A polar, acidic turn beside the edge of a β-strand poses an awkward chemical problem. A binder has to replace the water around carboxylates and backbone groups with partners that are at least as good, while also covering the greasy side chains of a nearby helix. That is the site on offer in the UPF0235 protein KN64_06720 from Sulfurovaceae, and the binder here is an antibody Fv.

Target sequence: MFYSIEQENVTIFIKTQPMASKNEWCGCYGASAIKVRVSAPAVEGSANKELIVFIAKSFKVPKSSVMIESGKSSKLKKVTFPLSEKFQAFVKEMNNGECV

Starting heavy and light chains: VH: EVQLQESGPSLVKPSQTLSLTCSVTGDSVTLFLWSWIRKFPGNKLEYMGYINNKGKTYYHPSLKSRISITRDTSKNQYYLQLNSVTTEDTATYYCASSLPKVWGAGTTVTVSS VL: DIVLTQSPATLSVTPGDSVSLSCRASQSVRKKLHWYQQKSHESPRLLIKYADELVSGIPSRFSGSGSGTDFTLSINSVETEDFGMYFCQQPKSQHSTFGGGTKLEIK

Modelled complex:
């Protein structure tokens, strides 16, 4: 499963795909991650900044609360942010697609 | 439409184990964070602990030696065990989801000889 | 442990009054502070999350403010259904704690 919830914090494992025409959630990546397309050039740090913005917007959490904990120079990233109702709805949607 | 309902004994003797069940409908116990909280006489609330989406548990340090929270994903239930109870464990016990936002109705447990 | 101190312990008001309830944390919890209402014979109800976010379905006469250590729940023009207990909760430390509560009662 691509996420864990501890003490109102969410940890997710993300496979990023930069150079996309838009930001979008692309479903499961293997057994333990979720794929995301990022509308940003393949320039160091650019995709990370766009990913942070996209996560904050998707789950209605403050941008400053979204942290890339590991994998900043990798396409496979560990990211944390506060639990939100938008994230809970997202998880339910992914579970219906058998992604959790 | 998430609903939680506690069940279990209303009377437990000192030194015994208190066992409660939370039955969940509307959401899977595998998706979110599932808590036990109790309210003592005098309106004092205590967050006892939780089981998360991966089955990992977290317990209040004062209870850590006596508490166990488990789940049965096929029944969509999660459980509280509290060992070696005393009269100080007399409380209304609630199961609750996430923040918590959704609470069960509560079940009153009296610890008395 | 982070101790949450709620004041006053009891607040007696007439319907239509506007009131403020205080929650003070022993250490900074930033914005991670929630407010609950519990009426007699009912389960707690989440009113405000993250200090100032009104929960969907809660009347707009409820609002929250504060960050760090000092937090306030405000009720603009108290209604008869608002009487009961109010609790704050922090989830920021290793283990969540609740305040001792404020009883809002009719004068």
């Amino acid at each position: 499963m691509f996420y864990s919830i501890e003490q109102e914090n969410v940890t997710i494992f993300i496979k990023t795909q930069p150079m996309a025409s838009k930001n979008e959630w692309c479903g499961c990546y293997g057994a333990s991650a979720i794929k995301v397309r990022v509308s940003a050039p393949a320039v160091e740090g650019s995709a990370n900044k766009e990913l942070i913005v996209f996560i904050a917007k998707s789950f209605k959490v403050p941008k400053s609360s979204v942290m890339i904990e590991s994998g900043k120079s990798s396409k496979l990233k560990k990211v944390t942010f506060p639990l939100s109702e938008k994230f809970q709805a997202f998880v339910k949607e992914m579970n219906n697609g058998e992604c959790v | 439409e998430v609903q939680l309902q506690e069940s279990g004994p209303s009377l437990v003797k000192p030194s015994q184990t208190l066992s409660l069940t939370c039955s969940v409908t509307g959401d899977s116990v595998t998706l979110f964070l599932w808590s036990w909280i109790r309210k003592f006489p005098g309106n004092k609330l205590e967050y006892m602990g939780y089981i998360n989406n991966k089955g990992k548990t977290y317990y209040h340090p004062s209870l850590k030696s006596r508490i166990s929270i488990t789940r049965d994903t096929s029944k969509n239930q999660y459980y509280l065990q509290l060992n070696s109870v005393t009269t100080e464990d007399t409380a209304t016990y609630y199961c609750a989801s996430s923040l918590p936002k959704v609470w069960g109705a509560g079940t009153t447990v009296t610890v008395s000889s | 442990d982070i101790v949450l101190t709620q004041s006053p312990a009891t607040l007696s008001v007439t319907p239509g009054d506007s009131v403020s309830l205080s929650c003070r944390a022993s250490q900074s919890v930033r914005k991670k502070l929630h407010w609950y209402q519990q009426k007699s014979h009912e389960s707690p109800r989440l009113l405000i999350k993250y200090a100032d976010e009104l929960v969907s379905g809660i009347p707009s006469r409820f609002s929250g403010s504060g960050s760090g250590t000092d937090f306030t729940l405000s009720i603009n023009s108290v209604e008869t259904e608002d009487f009961g207990m109010y609790f704050c909760q922090q989830p920021k430390s290793q283990h969540s704690t609740f305040g001792g509560g404020t009883k809002l009662e009719i004068k």

Every structure and change in binding described here is a computed prediction, and none was measured in the lab. Numbering runs sequentially along each chain. Antibody residues are marked heavy or light, and unmarked residues belong to the target.

At the start, heavy CDR-H2 lies along the strand from Y3 to E6, and CDR-H1 covers the helix at Q88, V91 and K92. Both chains meet the turn at Q7 and E8. Each trial adds mutations to the parent, the best design so far, and is compared with it.

Consider heavy K54D with light P91V/Q94N. Does this raise, lower or preserve binding?

Result: It raises predicted binding, and this design becomes the parent. In CDR-H2, heavy K54 rested against S4, whereas the aspartate hydrogen bonds to it. In CDR-L3, light V91 extends the proline's contact with E8 to Q7, and light N94 turns a faint touch on Q7 into hydrogen bonds involving the backbone. A closer fit around the turn may help, though the three mutations share the credit.

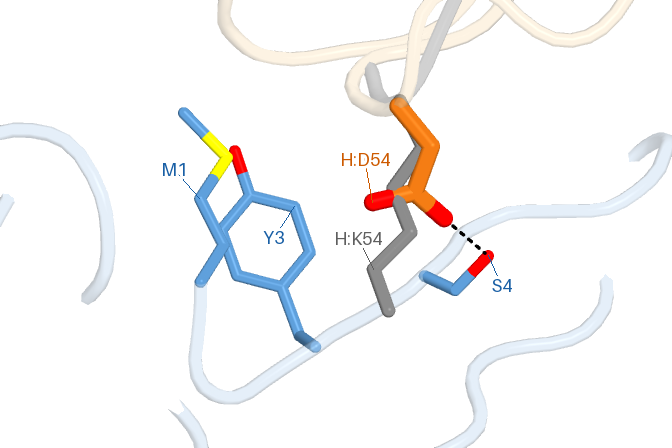
Heavy K54D near M1, Y3 and S4, with the old side chain gray, the new one orange and target residues blue. Here and below, any dashes link polar atoms that lie close in one sampled model; the discussion ignores those that don't recur across predictions.

Is heavy Y50R/D54Y harmful or helpful to the complex?

Result: Roughly neutral in the prediction, so the parent stays. Heavy R50, in CDR-H2, replaces ring packing on E6 with a salt bridge and also bonds to Q7. Heavy Y54 gives up the S4 hydrogen bond, but lies against M1 and S4 and bonds to the M1 backbone. Exposed polar groups already have water as a partner, which may be why the new bonds bring no net gain.

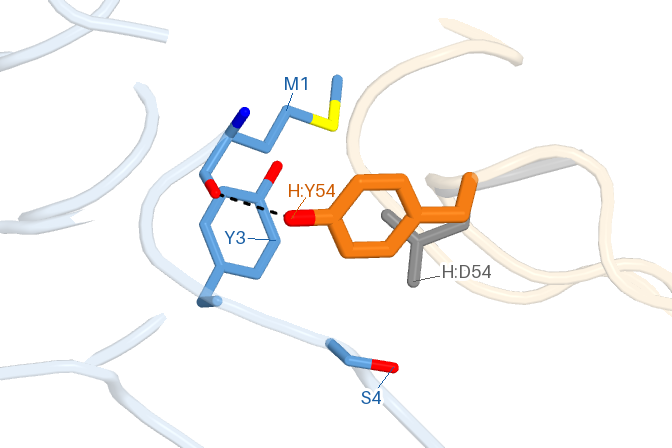
Heavy D54Y beside M1, Y3 and S4.

What is the expected effect of heavy D27Y/N53D?

Result: It is expected to diminish binding. Heavy position 27, in CDR-H1, loses its salt bridge to K92. Heavy N53 had hydrogen bonded to the backbone of Y3 and I5, but the aspartate only grazes them, and the antibody shifts on the target. Asparagine can both donate and accept hydrogen bonds while aspartate normally only accepts, a likely handicap along a strand edge.

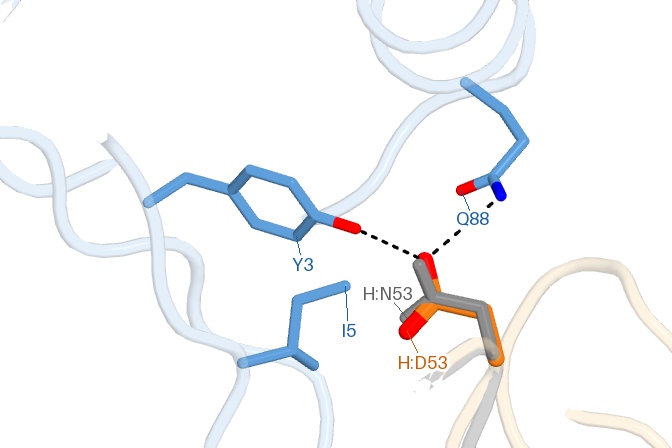
Heavy N53D with Y3, I5 and Q88, the old binder laid onto the new pose.

Should we worry that heavy F32I with light S96N might wreck binding?

Result: Yes, binding is predicted to worsen. The heavy F32 ring in CDR-H1 spans I5, Q88, V91 and K92, while isoleucine reaches only I5 and Q88. The salt bridge from heavy D27 to K92 goes too. Light N96 gains a hydrogen bond to Q7, which apparently cannot make up for the thinner cover on the helix.

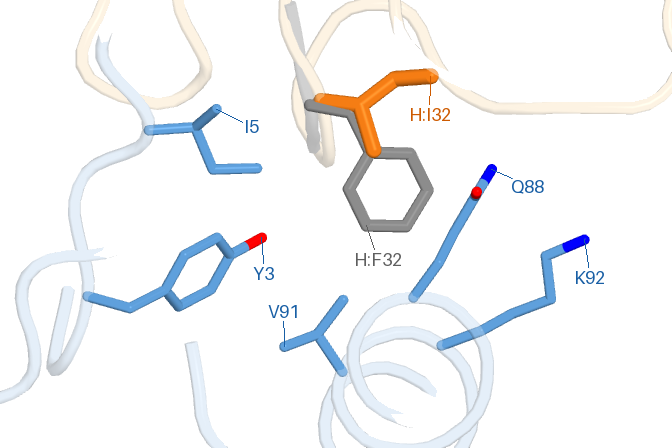
Heavy F32I among Y3, I5, Q88, V91 and K92.

Take heavy T30N/L33T with light S93H. Does binding rise, fall or hold?

Result: Predicted binding holds, and the parent is unchanged. Heavy position 30 and light position 93 only skim the target before and after. Heavy L33 lay across I5, E6 and Q7, and threonine exchanges that packing for a hydrogen bond to the I5 backbone, seemingly an even trade.

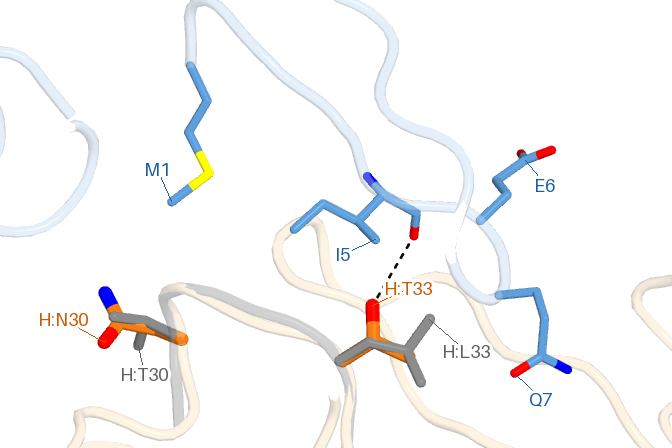
Heavy L33T and heavy T30N near M1, I5, E6 and Q7.

Does heavy D54L with light K32R help or harm the complex?

Result: It is predicted to help, giving a new parent. Heavy L54 drops the hydrogen bond to S4 and settles against M1 and S4, where a nonpolar side chain suits the methionine. In CDR-L1, light K32 bonded to N9, while arginine reaches the backbone of Q7 and E8. Its broad guanidinium group is well shaped for a turn's carbonyls. Either mutation, or both, could account for the gain.

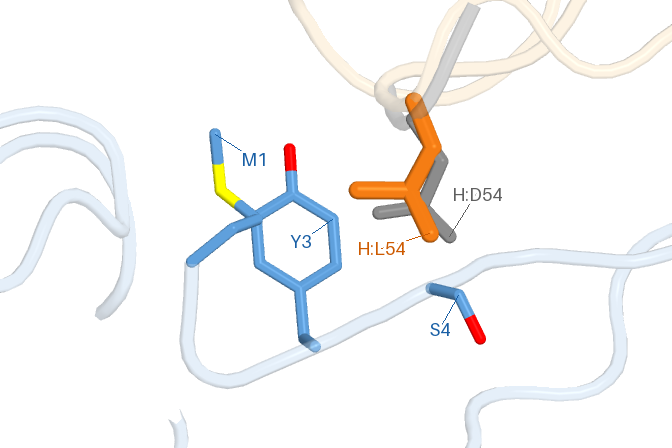
Heavy D54L next to M1, Y3 and S4.

What should we expect from heavy F32T/K101I?

Result: Weaker predicted binding. Threonine at heavy position 32 touches I5 and L83 but leaves behind Y3 and the helix residues Q88, V91 and K92. In CDR-H3, heavy I101 still contacts E8 but cannot form lysine's salt bridge. Both losses are plausible causes, and shrinking heavy F32 has again accompanied a decline.

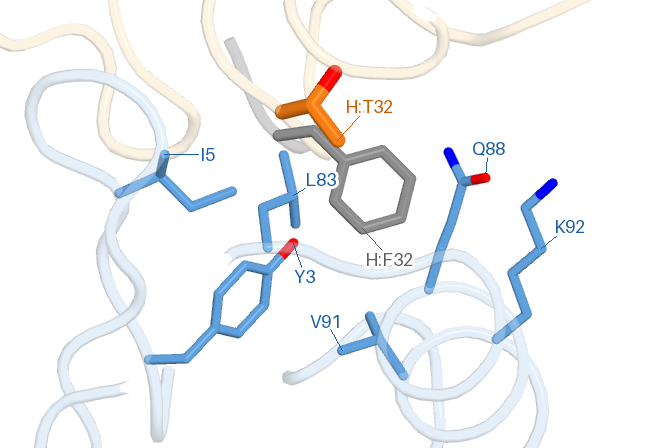
Heavy F32T with Y3, I5, L83, Q88, V91 and K92.

Is there reason to fear heavy Y50L with light V91H?

Result: Yes, predicted binding falls sharply. Heavy Y50 packed against E6 and Q7, and leucine keeps no stable hold on the target. Light H91 hydrogen bonds to E8 but lacks valine's contact with Q7, and heavy Y47 loses its bond to Q7 as well. Stripping support from Q7 on several sides probably outweighs the new bond.

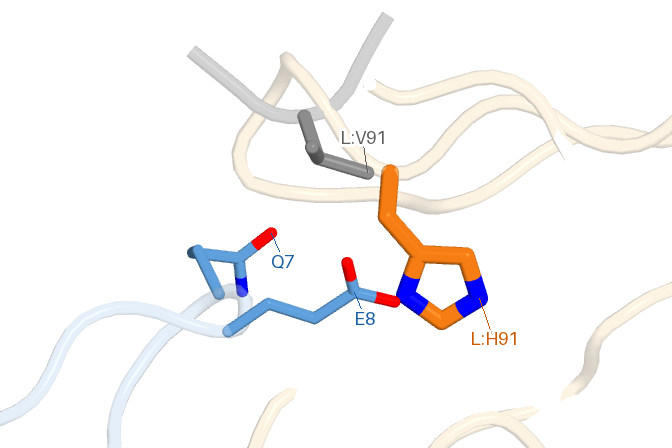
Light V91H beside Q7 and E8.

Consider heavy T30A/S98P. Does it raise, lower or preserve binding?

Result: It raises predicted binding and becomes the parent. Heavy position 30 stays at the fringe of the interface. In CDR-H3, heavy S98 only brushed the target, whereas proline packs against Q88 and may stiffen the loop. Heavy L31 also picks up V91 and N95. Better cover of the helix is a reasonable explanation, although neither mutation is tested alone.

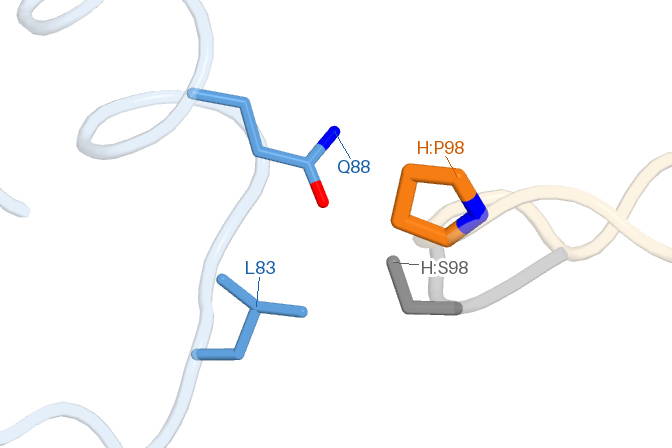
Heavy S98P near L83 and Q88.

Is heavy K56N with light V91S helpful or harmful?

Result: Neither, by the prediction, and the parent stays. Heavy position 56 makes no lasting contact with either side chain. Light S91 keeps the packing on Q7 and E8 and adds a hydrogen bond to E8, so a small polar residue seems to fit here about as well as valine.

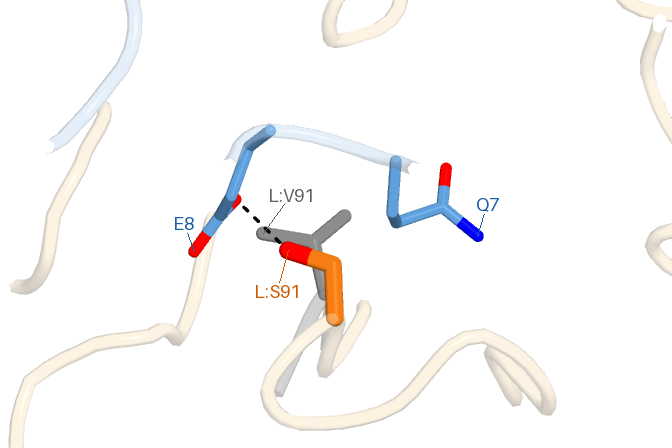
Light V91S against Q7 and E8.

What is the likely effect of heavy N52D/L99N with light V91A?

Result: Binding is expected to drop steeply. Heavy N52 hydrogen bonded to the I5 backbone, and aspartate loses that bond while putting a negative charge near E6. Heavy N99 bonds to the L83 backbone but gives up leucine's contact with S84. Light A91 still touches Q7 and E8. The heavy mutations look more suspect, particularly the lost bond to the strand, but their effects cannot be separated.

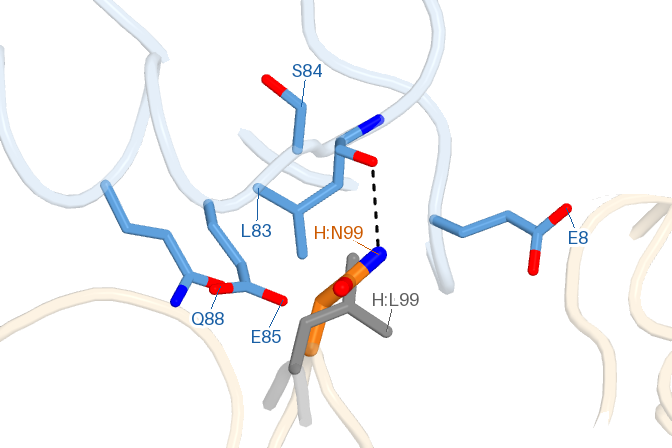
Heavy L99N with E8, L83, S84, E85 and Q88.

Might heavy L31Y/Y50L with light R32T spoil binding?

Result: Yes, it is predicted to be much worse. Heavy L31 sat against V91, N95 and V100 and bonded through its backbone to Y3. The bulkier tyrosine moves off toward M1, N96 and E98. Heavy L50 keeps Q7 but loses E6, and light T32 appears too short to reach E8, N9 or P82 as arginine did. Helix, strand and turn all lose partners at once.

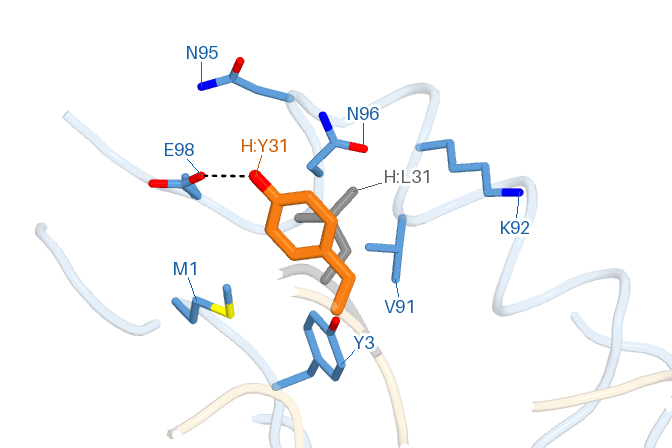
Heavy L31Y among M1, Y3, V91, K92, N95, N96 and E98.

Take heavy P98A with light V91S. Does binding rise, fall or hold?

Result: It holds in the prediction, leaving the parent in place. Light S91 again bonds to E8. Heavy A98 loses the packing on Q88, and heavy L99 moves from L83 and S84 toward E8, while heavy K101 gains a salt bridge to E85. CDR-H3 seems able to rearrange its contacts, so the proline may not be essential.

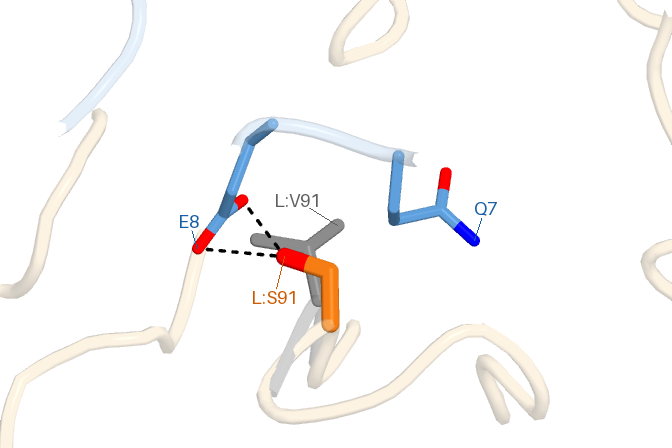
Light V91S with Q7 and E8.

Is heavy D27S/N53K/L99I harmful or helpful?

Result: Strongly harmful in the prediction. Heavy S27 loses contact with K92, and heavy I99 keeps L83 and S84 but not the backbone bond to Q88. Heavy K53 abandons the hydrogen bonds to the Y3 and I5 backbone and bonds to Q88 instead. The antibody shifts, taking heavy L31 away from Y3, V91 and N95. Both replacements of heavy N53 come with a changed pose, suggesting that its amide keeps the antibody aligned on the strand.

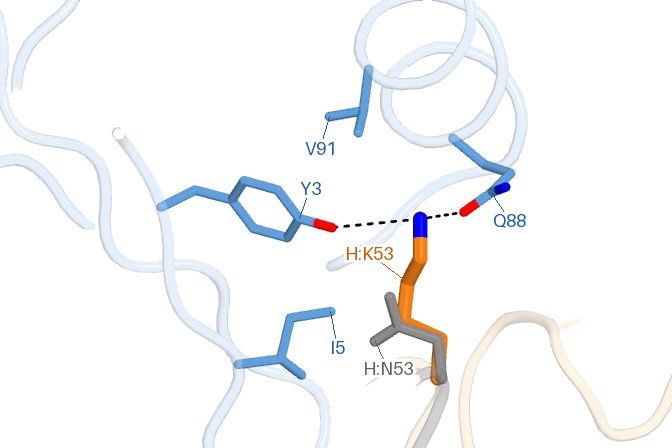
Heavy N53K with Y3, I5, Q88 and V91, the old binder laid onto the new pose.

What is the expected effect of heavy K56R with light Y50W?

Result: Little or no change in binding is expected, so the parent stands. Heavy position 56 remains out of steady contact. In CDR-L2, light Y50 hydrogen bonded to E8 and the L83 backbone and rested on P82. Tryptophan loses those bonds but covers E8 and P82, and its larger ring may compensate.

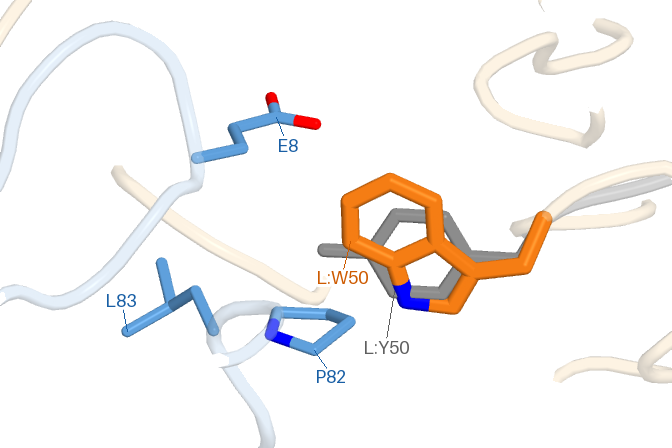
Light Y50W near E8, P82 and L83.

Should we be concerned about heavy D27I/L33I?

Result: No, predicted binding is about the same, and the parent is kept. Heavy I27 packs against K92 in place of the salt bridge, and heavy I33 holds I5 and E6 while adding Q7. The charge pair thus looks replaceable, which points further toward heavy N53 in the trials that changed heavy positions 27 and 53 together.

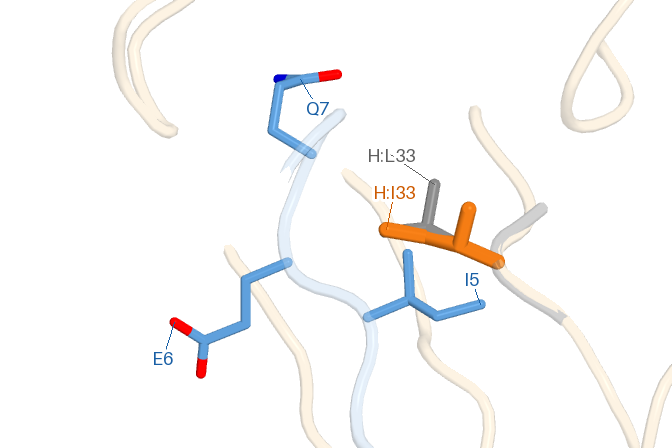
Heavy L33I along I5, E6 and Q7.

The best design overall carries heavy T30A/K54L/S98P and light K32R/P91V/Q94N. It is predicted to bind far better than the starting antibody, with a confidently modelled interface.

Final heavy and light chains: VH: EVQLQESGPSLVKPSQTLSLTCSVTGDSVALFLWSWIRKFPGNKLEYMGYINNLGKTYYHPSLKSRISITRDTSKNQYYLQLNSVTTEDTATYYCASPLPKVWGAGTTVTVSS VL: DIVLTQSPATLSVTPGDSVSLSCRASQSVRKRLHWYQQKSHESPRLLIKYADELVSGIPSRFSGSGSGTDFTLSINSVETEDFGMYFCQQVKSNHSTFGGGTKLEIK

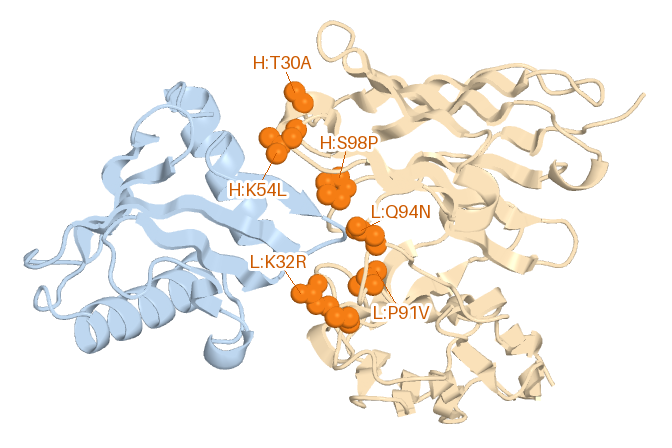
The final complex, with the target pale blue, the binder pale orange and side chains that differ from the start as orange spheres.

Since every trial combines mutations, the lessons for single positions are inferences. Along the target's strand, the predictions favor neutral amides at heavy N52 and N53 to bond with the backbone of Y3 and I5, with leucine at heavy position 54 covering M1 and S4. On the helix, they favor nonpolar side chains of the right size: heavy F32 over Q88, V91 and K92, and heavy L31 against V91 and N95.

Around E6, Q7 and E8, they favor a long side chain with polar character, tyrosine or arginine, at heavy position 50. The turn is also well served by light R32 reaching its backbone, heavy K101 pairing with E8, and a compact valine or serine at light position 91. Heavy positions 27, 30, 33 and 56 allow more freedom.

The changes to avoid, going by these predictions, are charges in place of the two asparagines, a smaller residue at heavy position 32, and leucine at heavy position 50. An extra hydrogen bond or salt bridge is no guarantee of better predicted binding, especially when it comes at the cost of backbone pairing or close packing.